Designing a minibinder against a nucleotidyl transferase domain

The surface this binder covers has an acidic middle, built from strands and loops, flanked by helices that expose aromatic and aliphatic side chains. It belongs to a polymerase nucleotidyl transferase domain-containing protein from Candidatus Magasanikbacteria. The binder has 88 residues and meets the target with two helices. All structures and binding effects here come from computation rather than experiment.

Target sequence: MNIQVTQLKKRAIPTLKKYGVRGAFVFGSFSRGDFTKKSDVDLLIDFPPGASLFDAIGLQHELEKKLGRDVDVVSKRGIKPRFAKYIEGDLIRIL

Starting binder: DEELEEEKEKQEYRLHIAEMKLKNRKEGYSAIKELVKEAEESGGSEEELKELKDLEKALKRDYDKALREYNITKEELEKAEERVKANQ

Predicted complex (target, then binder):
Amino acid sequence: MNIQVTQLKKRAIPTLKKYGVRGAFVFGSFSRGDFTKKSDVDLLIDFPPGASLFDAIGLQHELEKKLGRDVDVVSKRGIKPRFAKYIEGDLIRIL
Amino acid sequence: DEELEEEKEKQEYRLHIAEMKLKNRKEGYSAIKELVKEAEESGGSEEELKELKDLEKALKRDYDKALREYNITKEELEKAEERVKANQ
């Protein structure tokens, strides 16, 4: 786990726990280490049953405040199986 | 050939991710617009209306950004598809 993801994890964990997510993973440029100062943080989230659209929006916006960057939240359940190989190679678990 | 097909499939994956983001942001923006309309019609408190309108602006920004990213990703897939076609 690269140092930037380790620091991201420390800052994000309280908010992730507040929203009761069952799992959280970094993917994209932050997991690969090729991010820039303007790169978004891409998160794959395993939401609990009954989570609403506004729970996802609230999580995104609160994390943006904590991390000082735009955050994109993608639900784990939405990934098509044929693309699993591409995302599996990028995942770093943070919760 | 095989390298070009692999790049095309990787772009299909990137488009899938962009589509998921766009769908979520479109739904969020649509939902907040309805909530703002309902609050205006019902005469909700000024504080509640202000909060909803601020959220509407944030969700419009999120939607507009997701749409731009989707369009860029779709264009990149089209270029990858053209390379595969041209190599056949």

Each round makes one swap in the baseline, the best design so far, and compares the result with it.

1. Does E12G leave predicted binding intact? Yes, essentially untouched. Glu12, on the binder's first helix, forms a salt bridge with target Arg82 and rests against target Phe83. Glycine only grazes Phe83, and binder Glu9 also loses its polar links to target Lys85 and Tyr86. These links appear dispensable, and the baseline stays.

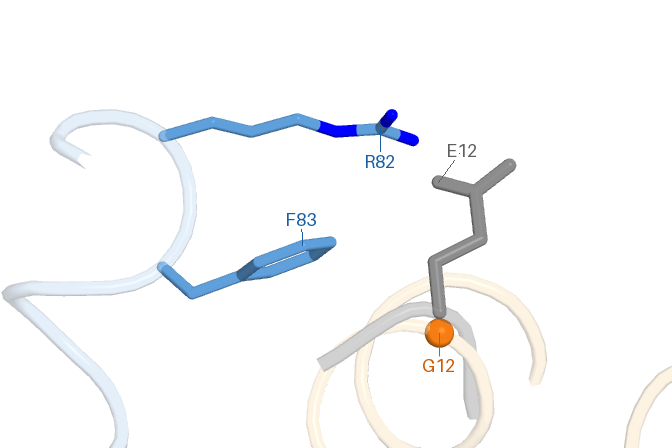
E12G beside target Arg82 and Phe83, with the old side chain in gray, the new one in orange and target residues in blue. Only one of the repeated predictions is pictured each time, with dashes for its possible hydrogen bonds; some don't hold up in repeat predictions, and the text doesn't count them.

2. Is predicted binding worse or better with K21H? Worse. Lys21, on the binder's first helix, pairs with target Asp42 and Asp72 and lies against Val74. Histidine keeps only a nonionic contact with Asp72. Being shorter and mostly uncharged, it probably serves this acidic patch less well, and Lys21 stays.

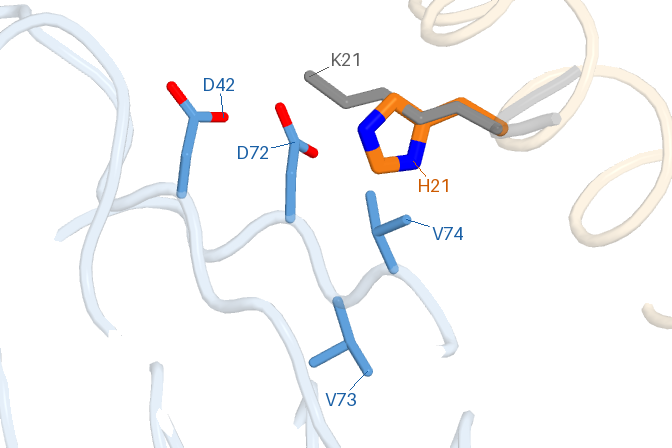
K21H with target Asp42, Asp72, Val73 and Val74.

3. Should someone ordering the A58G variant expect better or worse binding than the baseline gives? Neither; the prediction is about the same. Ala58, on the binder's second helix, just brushes target His61, and glycine has no consistent contact. Links elsewhere reshuffle: binder Asn24 gains a hydrogen bond to the target's Val73 backbone, for example, while binder Lys21 loses its salt bridge to target Asp72. The alanine methyl seems to matter little, and the swap is not kept.

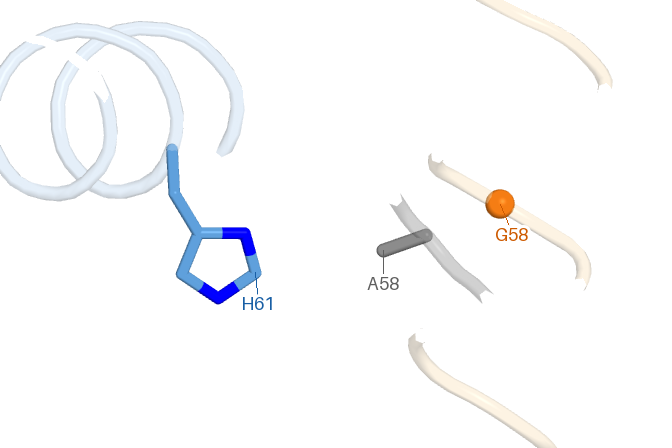
A58G next to target His61.

4. Is K65R predicted to be affinity-enhancing, affinity-reducing or affinity-neutral? Affinity-neutral. Lys65, on the binder's second helix, already pairs with target Asp40 and Asp70. Arginine's broad charged group keeps both and adds Glu64 and Asp72. Having a positive charge here may matter more than how many partners it reaches. The baseline keeps lysine.

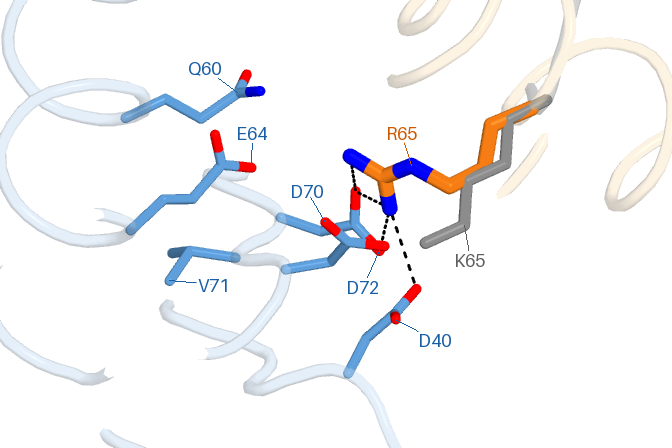
K65R among target Asp40, Gln60, Glu64, Asp70, Val71 and Asp72.

5. Is binding expected to survive H16R intact? No, predicted binding falls sharply. His16, on the binder's first helix, hydrogen-bonds to the backbone of target Gly78 and Lys80 and nestles against Lys80 and Phe83. Arginine loses all of this and contacts target Tyr86 instead. The whole binder shifts, with its Tyr13 now reaching target Arg32 and Asp90. A long, charged side chain probably cannot fit where the compact ring sits, so His16 stays.

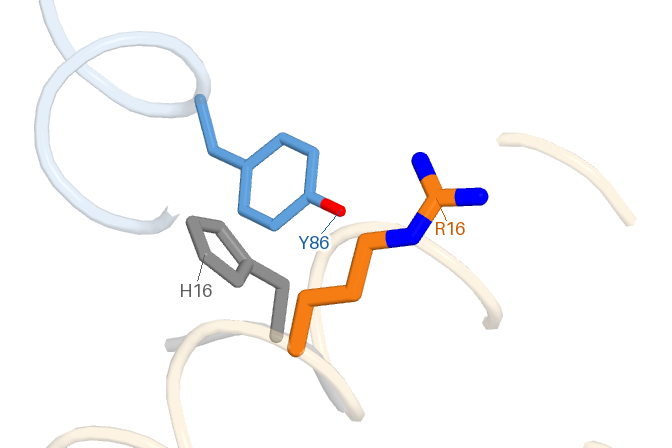
H16R with target Tyr86, the old binder overlaid on the new pose.

6. Does D62E make modelled binding worse or better? Neither; it is about unchanged. Asp62, on the binder's second helix, hydrogen-bonds to target Gln60 and His61 but sits close to the like-charged Glu64. Glutamate gives up those bonds and lies near both Glu64 and Asp70 of the target. Either acid presumably suffers repulsion here, and the baseline stands.

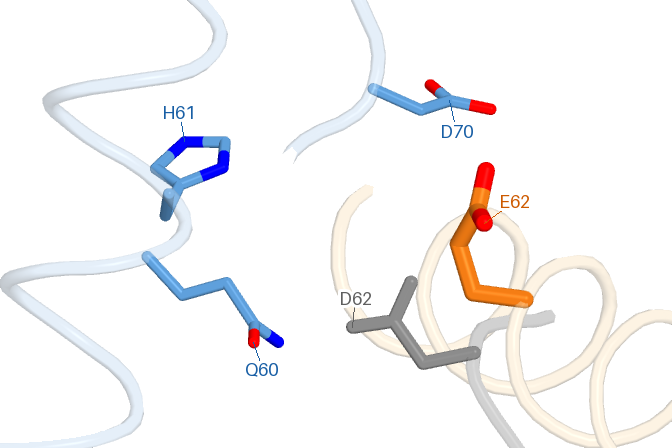
D62E with target Gln60, His61 and Asp70.

7. If the D62K variant is up for ordering, is it predicted to bind better or worse than the baseline? Better; predicted binding improves. Lysine also gives up the hydrogen bonds of binder Asp62, but it lies against target Glu64 and Asp70 and forms salt bridges with both. Other contacts move too, though similar shifts accompany the neutral swaps of rounds 3 and 6. Turning repulsion into attraction is therefore the likeliest cause, and D62K enters the baseline.

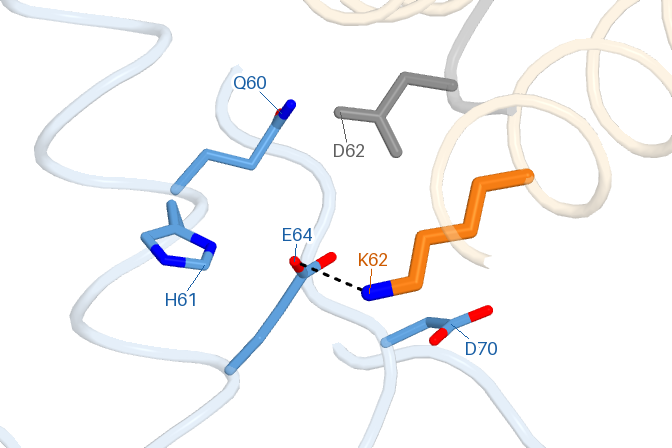
D62K with target Gln60, His61, Glu64 and Asp70.

8. Does E27N count as enhancing, reducing or neutral for predicted affinity? Neutral. Glu27, on the binder's first helix, leans on target Leu53, while the shorter asparagine only skims Leu53 and Ile57. Neither polar side chain seems to draw much from this hydrophobic surface. Glu27 remains.

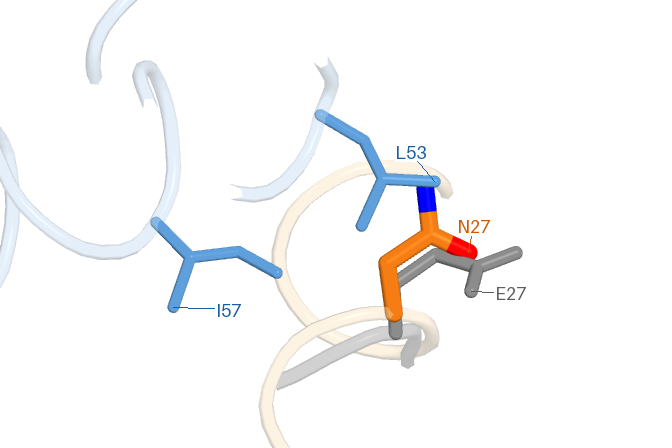
E27N near target Leu53 and Ile57.

9. Does predicted binding hold up with E9N? Yes, it is essentially the same. Glu9, early in the binder's first helix, forms salt bridges with target Arg82 and Lys85 and a hydrogen bond with Tyr86. Asparagine merely rests on Tyr86, which binder Glu6 now also contacts. As in round 1, the ion pairs at this end appear to add little, perhaps because water competes for them. The swap is set aside.

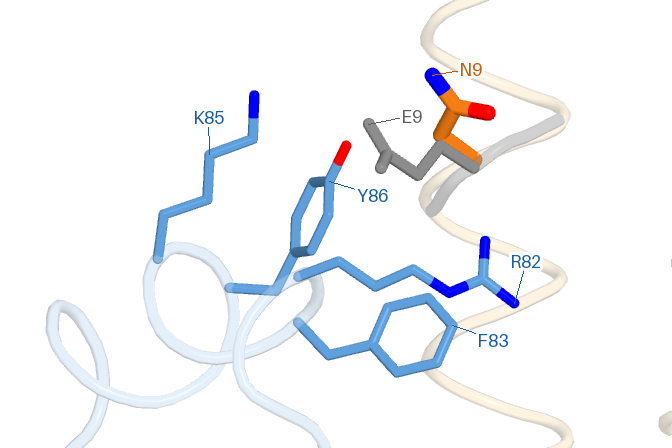
E9N with target Arg82, Phe83, Lys85 and Tyr86.

10. Is computed binding worse or better with R25N? Better. Arg25, on the binder's first helix, pairs with target Glu64 and Asp72 and hydrogen-bonds to the Val71 backbone. Asparagine trades these for a hydrogen bond to target Gln60. Meanwhile binder Lys21 regains target Asp72, binder Met20 and Leu55 pick up target Ile79 and His61 respectively, and binder Lys62 lets go of target Asp70. The contacts give no clear explanation, though a smaller, neutral residue may ease crowding among the binder's positive charges. R25N joins D62K in the baseline.

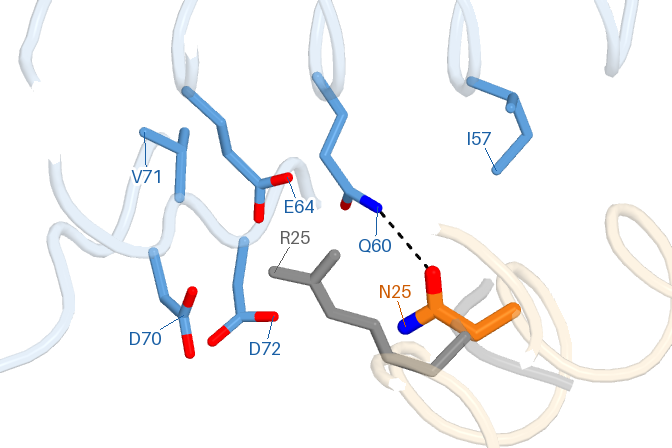
R25N with target Ile57, Gln60, Glu64, Asp70, Val71 and Asp72.

11. Would an order for the K10R variant be expected to deliver a better or worse binder than the baseline? Neither; the prediction hardly moves. At position 10 of the binder's first helix, lysine and arginine both lie against target Tyr86. The two long, positive side chains seem interchangeable here, and Lys10 stays.

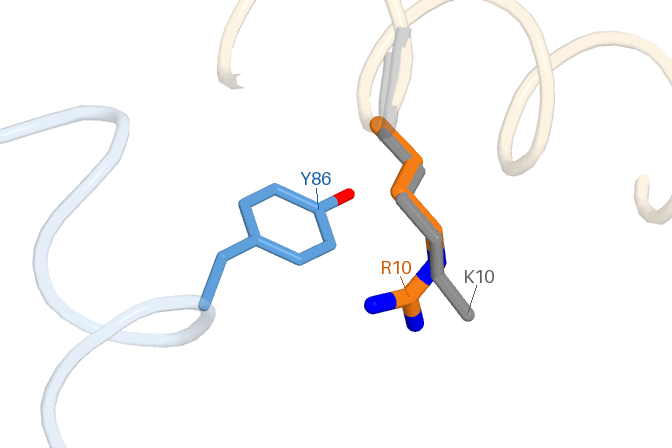
K10R against target Tyr86.

12. How does E12V classify in predicted affinity: enhancing, reducing or neutral? Neutral. Valine keeps binder Glu12's contact with target Phe83 but drops the salt bridge to Arg82. Binder Glu6 takes over Glu9's polar links to target Lys85 and Tyr86. With glutamate, glycine and valine all faring alike, position 12 looks permissive. The baseline is unchanged.

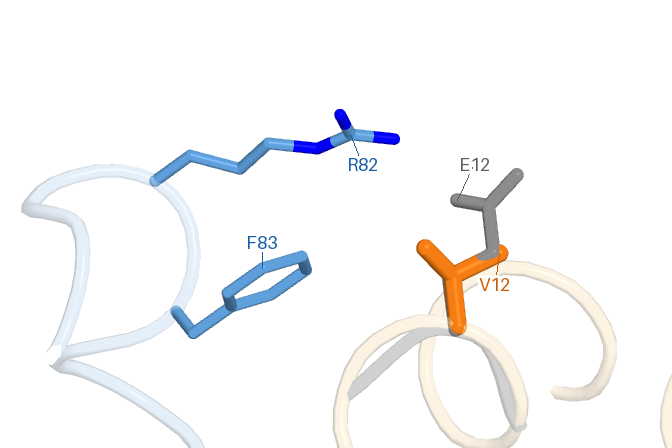
E12V with target Arg82 and Phe83.

13. Does L55F leave predicted binding intact? Yes, and it improves it. Leu55, on the binder's second helix, touches target His61, whereas phenylalanine spans both His61 and Ile57. Binder Arg61 also gains a salt bridge to target Glu64. The larger, flat ring probably covers this face of the target helix more fully. L55F is carried forward with D62K and R25N.

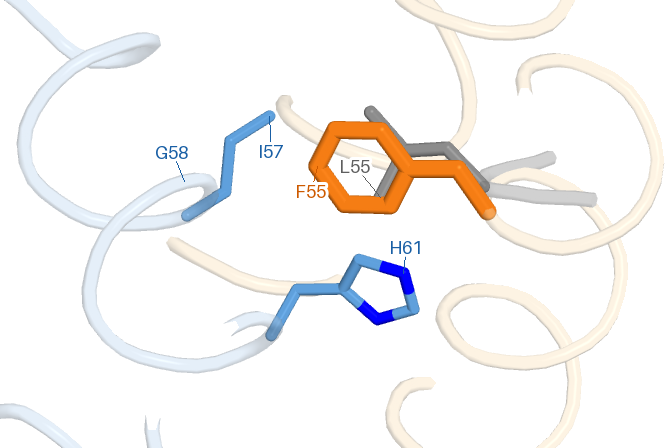
L55F with target Ile57, Gly58 and His61.

14. Is the binding prediction worse or better with E6D? Neither; it is much the same. Glu6, near the start of the binder's first helix, scarcely reaches target Tyr86, and the same holds for aspartate. Shortening so peripheral a side chain seems to cost nothing, and Glu6 remains.

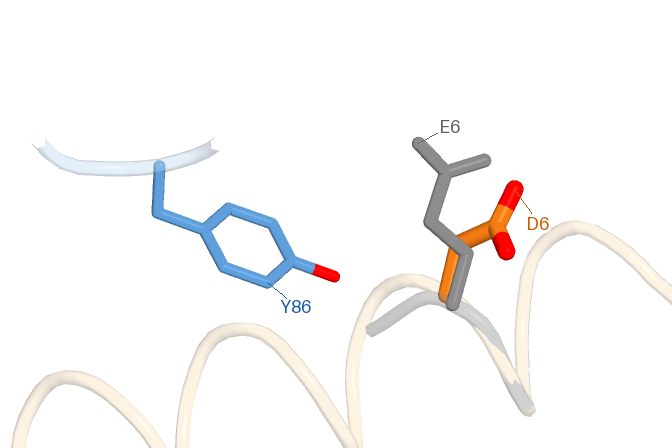
E6D near target Tyr86.

15. For anyone weighing an order of the E6F variant, is expected binding better or worse than the baseline's? Neither, it is about the same. Phenylalanine settles against target Tyr86, which binder Glu6 only grazes. An added aromatic contact at the rim may bury too little surface to matter. The swap is not adopted.

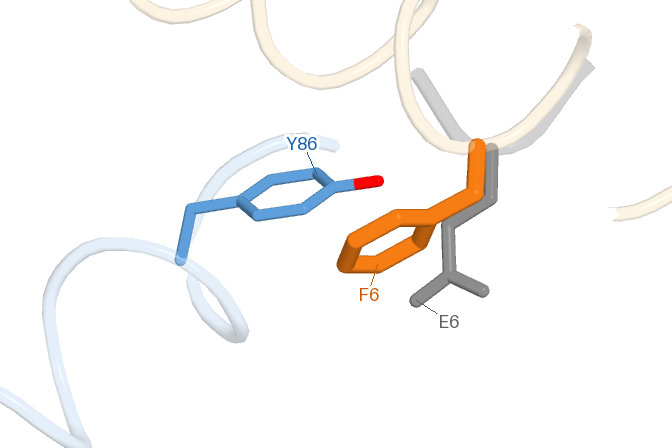
E6F with target Tyr86.

16. Is M20L affinity-enhancing, affinity-reducing or affinity-neutral in the model? Affinity-neutral. Met20, on the binder's first helix, fits against target Val74, Gly78 and Ile79. Leucine keeps the first two and loses Ile79. Either hydrophobic side chain appears adequate, and methionine stays.

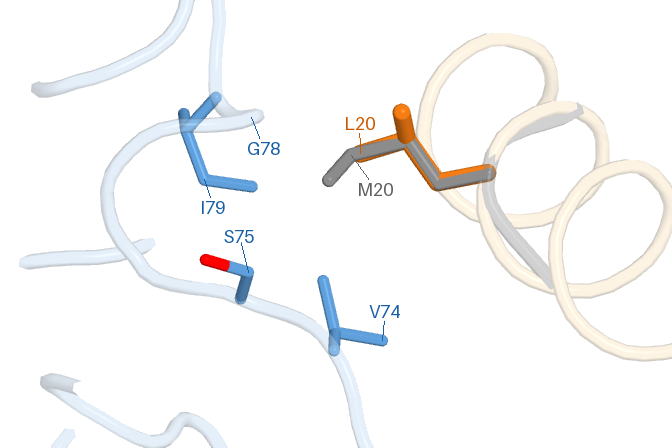
M20L with target Val74, Ser75, Gly78 and Ile79.

The best design overall carries R25N, L55F and D62K. It is predicted to bind far better than the starting binder, and its interface is modelled with confidence.

Final binder: DEELEEEKEKQEYRLHIAEMKLKNNKEGYSAIKELVKEAEESGGSEEELKELKDFEKALKRKYDKALREYNITKEELEKAEERVKANQ

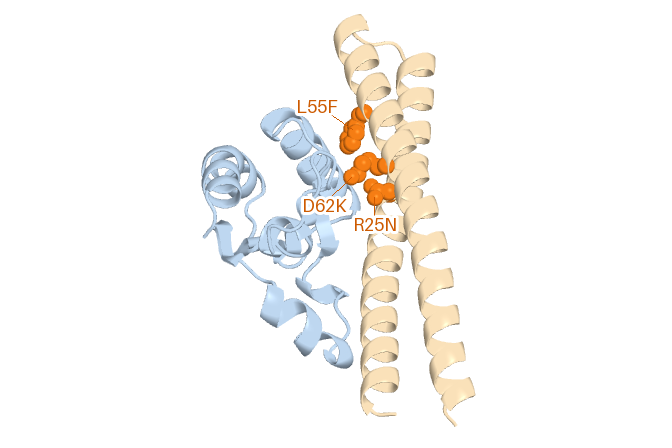
The final complex, with the target in pale blue, the binder in pale orange and the side chains that differ from the start as orange spheres.

What does this target want from a binder? The predictions favor a compact histidine at binder position 16, bonded to the backbone of target Gly78 and Lys80. Facing the target's acidic patch of Asp40, Asp42, Glu64, Asp70 and Asp72, they favor lysine at binder positions 21 and 62 and accept lysine or arginine at 65. More positive charge is not always preferred, since binder position 25 does better with a neutral asparagine reaching target Gln60.

For packing, the predictions favor phenylalanine at binder position 55, over target Ile57 and His61, and accept methionine or leucine at 20. Binder Tyr13 lies against target Phe83, Tyr86 and Ile87, and binder Ala31, Ile32, Leu35 and Leu59 cover target Phe54 and Ile57, although no round tests these residues.

The choices the predictions disfavor are arginine at binder position 16 above all, then histidine at 21, an acid at 62 and arginine at 25. Binder positions 6, 9, 10, 12, 27 and 58 tolerate the swaps tried but show no predicted gain from them.